# A nanobody against an NAD(P)-dependent oxidoreductase

The starting design was a 115-residue nanobody that sat on its target, an NAD(P)-dependent oxidoreductase from Hyphomicrobiales, mainly through CDR3, with support from CDR1 and CDR2. All structures and outcomes here were computed, and none was measured.

Target sequence: MKIALVGATGKAGSRVLQELLGRRHTVTAIVRHPENVPAHERVTAKGTDGSQASLADAMKDHDAVVSSVRFVDLAPEVLVPAVQASGVKRYVVVGGAGSLLHPDGVQEVDHPDFPDFAKPNSRRGGDLLDLLKATTDLDWTFISPPRAFIAGERTGQFRYGKDHMLLTAEGKPTSISFEDFALALADEIEMPRYVRQRFTIGY

Starting nanobody: EVQLVESGGGLVQTGDSLRLSCAASGSILSKYPIAWFRQAPGKQRELVARVSSGGGTSYADFAKVRFTISRDTAKQTVYLQMSSLRPEDTAVYYCAVLYGADDYWGQGTQVTVSS

Computed backbone of the complex, before any changes:
Amino acid sequence: MKIALVGATGKAGSRVLQELLGRRHTVTAIVRHPENVPAHERVTAKGTDGSQASLADAMKDHDAVVSSVRFVDLAPEVLVPAVQASGVKRYVVVGGAGSLLHPDGVQEVDHPDFPDFAKPNSRRGGDLLDLLKATTDLDWTFISPPRAFIAGERTGQFRYGKDHMLLTAEGKPTSISFEDFALALADEIEMPRYVRQRFTIGY
Amino acid sequence: EVQLVESGGGLVQTGDSLRLSCAASGSILSKYPIAWFRQAPGKQRELVARVSSGGGTSYADFAKVRFTISRDTAKQTVYLQMSSLRPEDTAVYYCAVLYGADDYWGQGTQVTVSS
């Protein structure tokens, strides 16, 4: 497949890039600093200033758009219209955990022990999910990581959930590696299961 | 509300050992992964080591043998024990709380290793 990847040099984005290339997809890496994109025969690096016009132009003529960005650095109100203007229908998002529900029905971002430093970005991630739900012209998927989303191993062994956070046997929020998250995202690109839905993954 | 205060940096000689401390506010250690990063002049920050909320650890390749991350949950403190220090270990060392795309950073502590 031919995939436009926004944020290809970020933490999760670099692992998404690696997984897609390992599966022999062709990737346009849309980044602010294209000189930082690893050289590969299936990668085209494109610079962006983050404007809707620049993003939409870089996204054109792809089978899917994937974004892996901080939502305070690239606003949902720029990103979603850019995807719409590109004409690409399939949009898969490296989402946030903040809109996942605890067992008591409270969102992660609103839970008493949610860290203040993460609230601005986490709320903007929830705004992106709400914007996607309001669209009628995108085949979107929003993939929420669990609370602990860190570099690790590509194991292929993890659970799927929907709107509720996955919990350990001890009842605590679970984790996922960037590598296994990238695996789940690439699987969703190749065999869509959650079109116009949010899902989550975790150990 | 979240606070991370690094300490224990300084000027040391090649081959020396040094222990860095990261004092964390609240009950952060039981909820989030905590990591040490370092940034040498003109270079990007790089991971050194991290400890999960459950106590599991992992290390960058350069740190596996010479550095040990540990924690004291009673004191809400994470440590980085560094041994066999080399001039290339000269950097500002930062403690961080990891939350997906959002990391919270301390102000850092300077480590300088003279030849």

Numbering runs sequentially along each chain and follows no antibody scheme. Binder Tyr99 lay among target Phe114, Phe117, Ala118 and Arg147, while binder Asp102 and Asp103 formed salt bridges with target Arg70 and Lys11. CDR1 met the target loop around Asp113, and CDR2 reached target Ile150 and Ala151. Each candidate was made from, and compared with, the best design so far, called the reference.

## Leu98→Trp and Tyr99→Ile

Leu98→Trp with Tyr99→Ile, both in CDR3, was predicted to impair binding severely. The leucine had touched target Ile150, and the tyrosine had hydrogen-bonded to target Glu108. The candidate could not be placed reliably, so added bulk and the lost aromatic ring both remained possible causes.

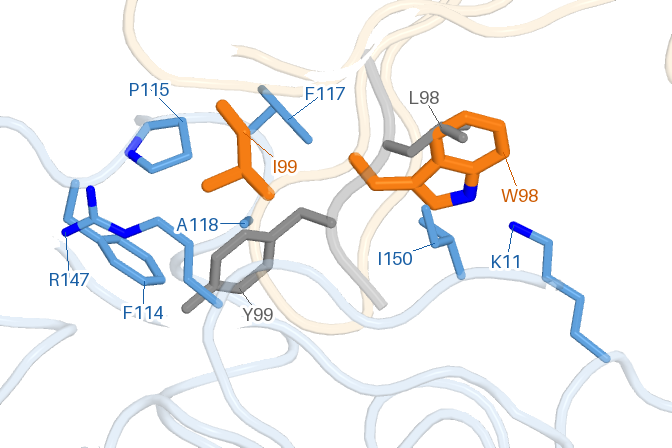
Leu98→Trp and Tyr99→Ile laid onto the reference pose near target Phe117 and Ile150, with old side chains gray, new ones orange and target residues blue. The close-ups each come from a single predicted structure, whose polar contacts are dashed; the description keeps to bonds found in a majority of the models.

## Val97→Tyr and Ala101→Gln

The CDR3 pair Val97→Tyr and Ala101→Gln ranked level with the reference and was not kept. Tyr97 retained the contact with target Phe117 and added Pro115. Position 101 traded a backbone hydrogen bond to target Arg70 for bonds to Lys11 and Ala12, and reached Phe149 and Phe178. Binder Val2 and Tyr99 lost touch with target Phe117, perhaps offsetting those gains.

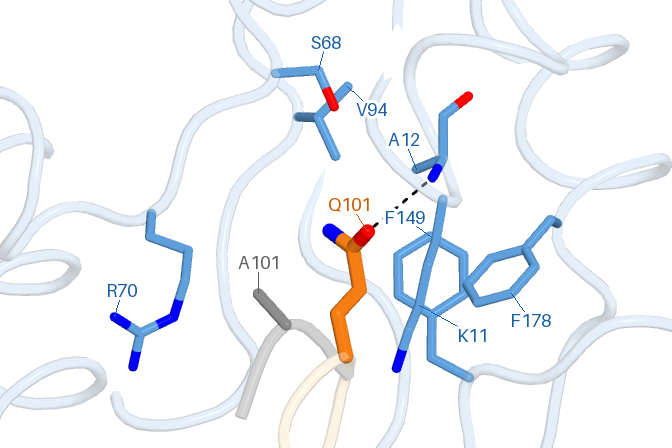
Ala101→Gln with target Lys11, Arg70, Phe149 and Phe178.

## Pro33→Leu

Pro33→Leu in CDR1 improved the modelled interface and entered the reference. Proline had rested against target Ala148, whereas leucine reached Ile150, plausibly a better hydrophobic partner on the same strand. Binder Tyr99 also gained packing against target Glu108.

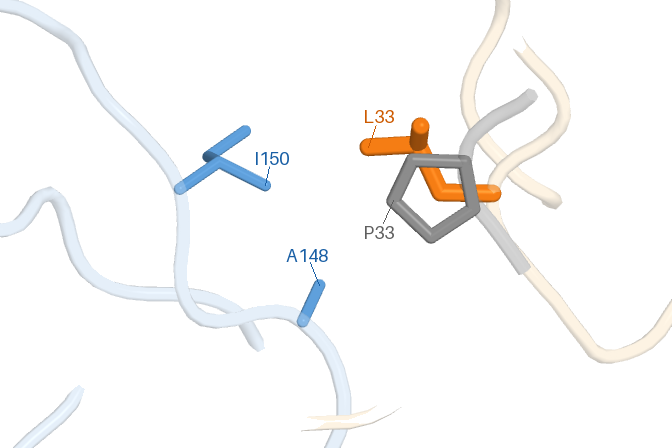
Pro33→Leu with target Ala148 and Ile150.

## Tyr99→Asn and Asp103→His

With Tyr99→Asn and Asp103→His in CDR3, the candidate ranked far lower and had no dependable pose. Asparagine could hardly cover the surface the tyrosine ring had, and histidine lacked the charge that had paired with target Lys11. Either loss could have been responsible.

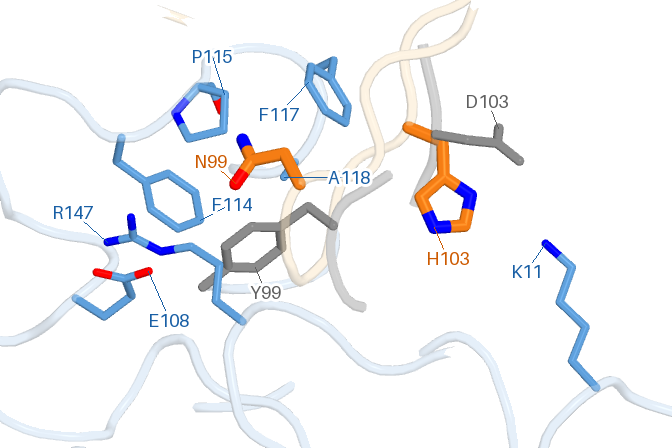
Tyr99→Asn and Asp103→His laid onto the reference pose near target Lys11, Glu108 and Phe117.

## Asp102→Arg and Asp103→Leu

Asp102→Arg plus Asp103→Leu was strongly disfavored by the calculation, which found no convincing placement. These CDR3 mutations removed the salt bridges to target Arg70 and Lys11 together. They also brought a positive charge to a basic patch, so repulsion may have contributed.

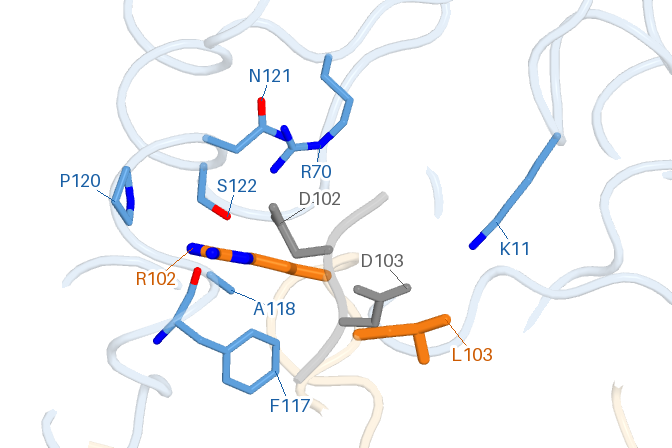
Asp102→Arg and Asp103→Leu laid onto the reference pose near target Lys11 and Arg70.

## Asp102→Asn and Tyr104→Val

After Asp102→Asn and Tyr104→Val, at the end of CDR3, the modelled interaction became much weaker and the pose uncertain. Asparagine neutralized the partner of target Arg70, while valine removed a ring that had lain against target Phe117. Their separate effects could not be told apart.

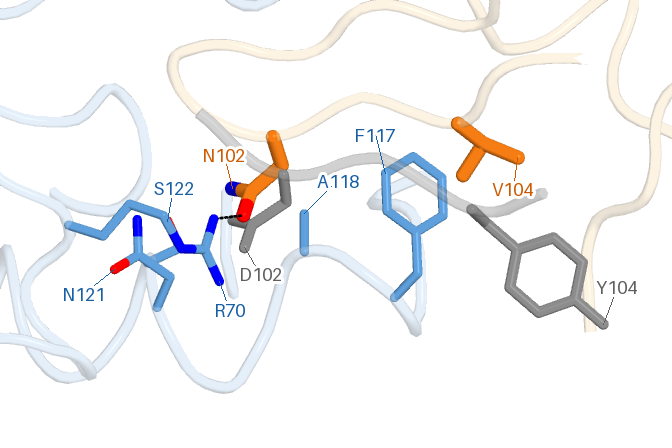
Asp102→Asn and Tyr104→Val with target Arg70, Phe117 and Asn121.

## Leu98→Asn and Tyr99→Leu

Combining Leu98→Asn and Tyr99→Leu in CDR3 made the modelled interface deteriorate sharply, leaving no trustworthy pose. Leu98 had only grazed target Ile150 in this reference, so the extensively engaged tyrosine seemed the likelier loss.

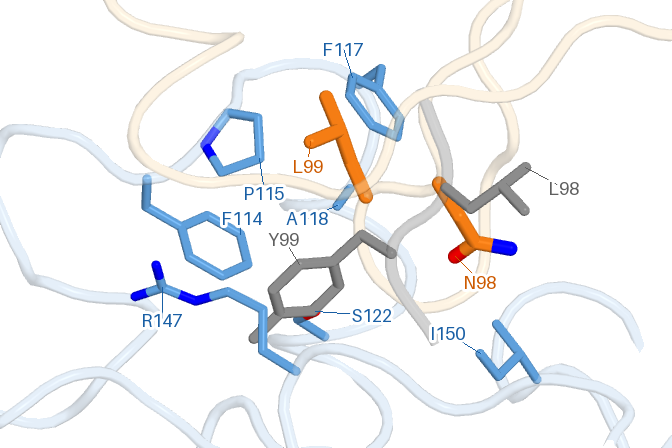
Leu98→Asn and Tyr99→Leu laid onto the reference pose near target Phe114, Phe117 and Ile150.

## Leu29→Ser and Gly100→Glu

Leu29→Ser in CDR1 with Gly100→Glu in CDR3 was predicted to improve binding, and both were carried forward. Position 29 had no stable target contact before or after. Glu100 kept glycine's main-chain hydrogen bond with target Arg147, settled against Gly96, Ala97 and Pro145, and hydrogen-bonded to the Ala97 backbone. This suggested that the glutamate drove the gain, although it was not tested alone.

Nearby, binder Ala101 gained a backbone bond to target Lys11 and contact with Phe178, while binder Asp102 lost its packing against target Phe117, Ala118 and Asn121.

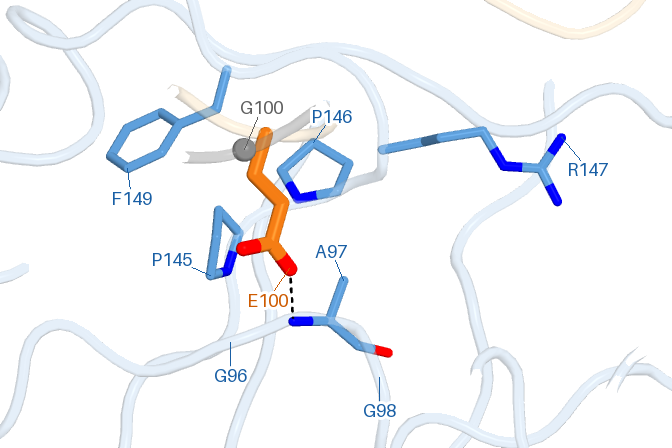
Gly100→Glu with target Gly96, Ala97, Pro145 and Arg147.

## Ile28→Glu

Ile28→Glu in CDR1 ranked far below the reference. Isoleucine had brushed target Pro115, glutamate made no lasting contact, and binder Val2 also lost Pro115. Such small changes did not explain so large a drop, though a negative charge might have been unwelcome near the acidic target residues of this region.

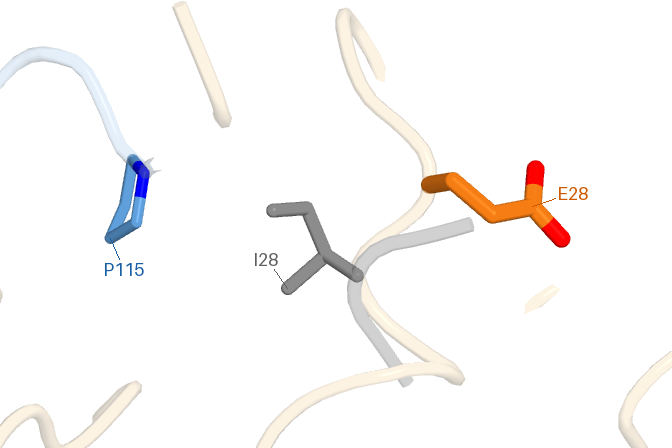
Ile28→Glu with target Pro115.

## Arg50→Tyr and Ala101→Pro

Arg50→Tyr in CDR2 and Ala101→Pro in CDR3 were together heavily disfavored by the calculation, and no pose was well supported. Arginine had contacted target Ile150 and the Ala151 backbone. Alanine had made a backbone hydrogen bond to target Lys11, which proline, being rigid and lacking an amide hydrogen, might have disrupted.

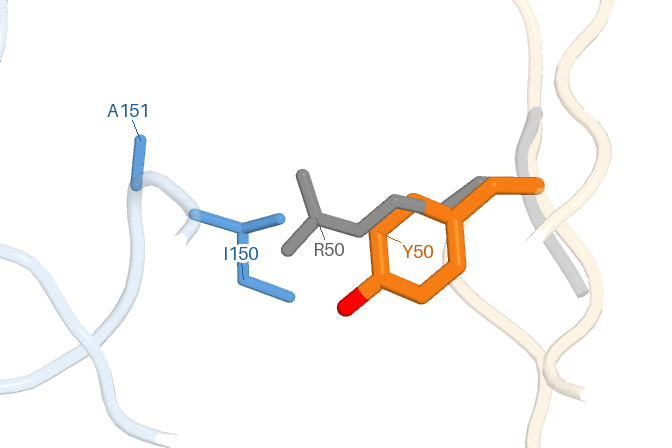
Arg50→Tyr laid onto the reference pose near target Ile150 and Ala151.

## Tyr99→Leu

On its own, Tyr99→Leu greatly weakened the modelled interaction. Leucine still touched target Phe114, Pro115, Ala118 and Arg147, but lost Phe117 and the hydrogen bond to Glu108. Neighboring binder Glu100 also lost target Pro145. Together with the earlier substitutions at this CDR3 position, this suggested that the site needed tyrosine's ring and hydroxyl, and that hydrophobicity alone was not enough.

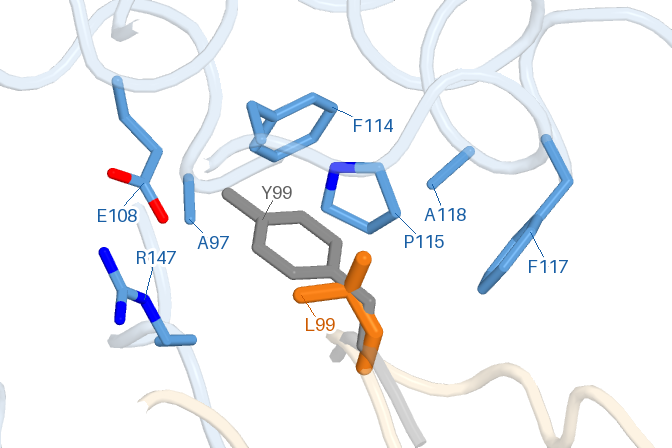
Tyr99→Leu with target Glu108, Phe114, Phe117 and Arg147.

## Glu100→Leu

Glu100→Leu in CDR3 was predicted to impair binding greatly, and the nanobody could no longer be positioned with confidence. Leucine could not reproduce the side-chain hydrogen bond to the backbone of target Ala97. Since glycine had been tolerated, a branched, nonpolar group probably also fitted poorly against this backbone-lined site.

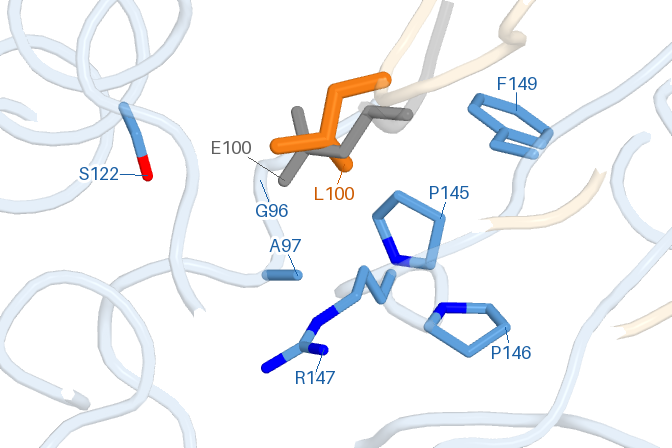
Glu100→Leu with target Gly96, Ala97, Pro145 and Arg147.

## Arg50→Val

Arg50→Val in CDR2 left the ranking essentially unchanged, and the reference kept its arginine. Valine lost the hydrogen bond to target Ala151 and only skimmed Ile150, while binder Leu33 picked up target Ala148. The arginine thus appeared dispensable, implicating Pro101 or the bulk of Tyr50 in the earlier pair.

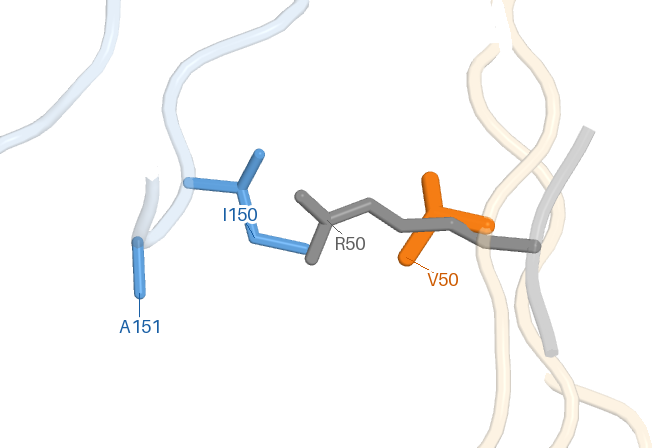
Arg50→Val with target Ile150 and Ala151.

## Tyr32→Asp

With Tyr32→Asp in CDR1, the modelled interface deteriorated badly. Tyrosine had hydrogen-bonded to the backbone of target Asp113 and lain against Pro115 and Arg147, and aspartate held none of these contacts. Binder Lys31 also lost its backbone bond to target Arg147. A short acid presumably could not fill the space and may have been repelled by target Asp113.

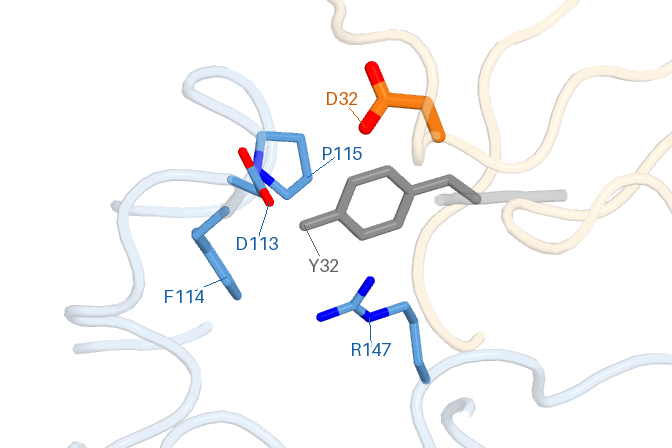
Tyr32→Asp with target Asp113, Pro115 and Arg147.

## Tyr32→Trp

Tyr32→Trp ranked lower than the reference, though less drastically than aspartate had. Tryptophan preserved tyrosine's contacts and added target Phe114, but binder Glu1 and Val2 lost touch with target Asp116 and Pro115, respectively. An aromatic ring seemed to suit the site, with the larger one perhaps displacing the binder's N-terminus.

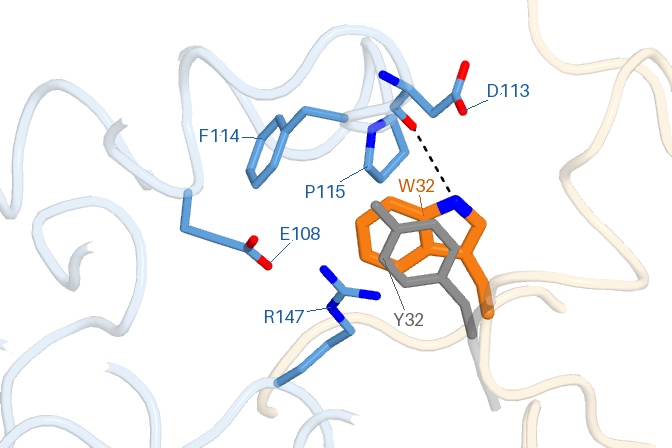
Tyr32→Trp with target Asp113, Phe114, Pro115 and Arg147.

## Ser53→Ala and Asp102→Met

Ser53→Ala in CDR2 with Asp102→Met in CDR3 strengthened the modelled interaction, and both entered the reference. Position 53 went from a backbone hydrogen bond with target Lys172 to a marginal touch. Methionine gave up the salt bridge to target Arg70 and instead nestled against Arg70, Ala118 and Asn121. That packing was the likelier source of the gain, although neither mutation was isolated. The salt bridge itself was evidently not essential.

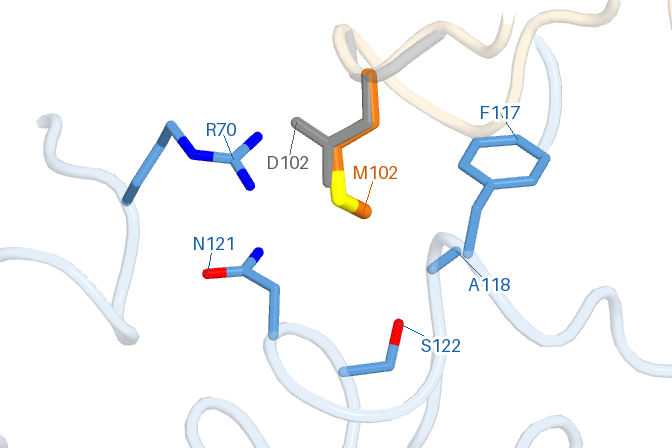
Asp102→Met with target Arg70, Ala118 and Asn121.

## Glu100→Trp and Ala101→Tyr

The CDR3 mutations Glu100→Trp and Ala101→Tyr were strongly disfavored by the calculation and yielded no credible pose. Glutamate had fitted against target Gly96, Ala97 and Pro145, and alanine against Phe178. Adjacent large rings probably overcrowded this region, besides removing glutamate's side-chain hydrogen bond.

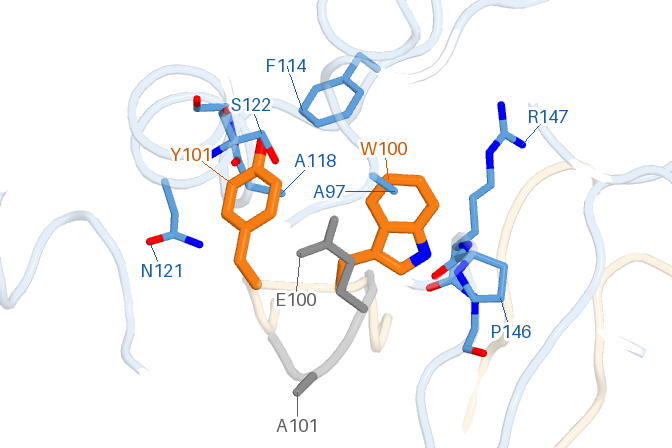
Glu100→Trp and Ala101→Tyr laid onto the reference pose near target Ala97, Pro146 and Arg147.

## The final design and what the target wants

The best design carried Leu29→Ser, Pro33→Leu, Ser53→Ala, Gly100→Glu and Asp102→Met. It ranked far higher than the start, and its interface was predicted with confidence.

Final nanobody: EVQLVESGGGLVQTGDSLRLSCAASGSISSKYLIAWFRQAPGKQRELVARVSAGGGTSYADFAKVRFTISRDTAKQTVYLQMSSLRPEDTAVYYCAVLYEAMDYWGQGTQVTVSS

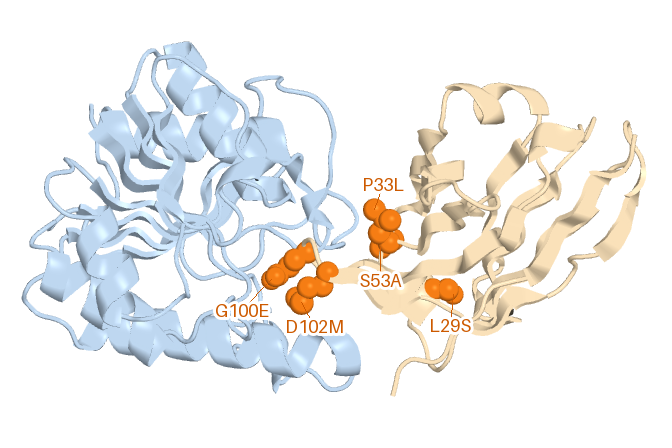
The final complex, with the target pale blue, the binder pale orange and side chains that differ from the start as orange spheres.

The predictions favored tyrosine at binder position 99, bridging target Glu108 and the surface around Phe117, and at position 32, against target Asp113 and Pro115. They favored glutamate at 100 to meet the backbone of target Ala97, and leucine at 33 against target Ile150. Methionine suited position 102 beside target Arg70, at least alongside Ala53. Binder Asp103 and Tyr104, facing target Lys11 and Phe117, looked worth keeping, although they were only changed in pairs. Position 50 tolerated valine as well as arginine.

The calculations argued against nonaromatic residues at binder position 99, acids at 28 or 32, a larger ring at 32 and bulky hydrophobic groups at 100. On evidence from paired mutations only, they also discouraged proline or tyrosine at 101 and a positive charge at 102.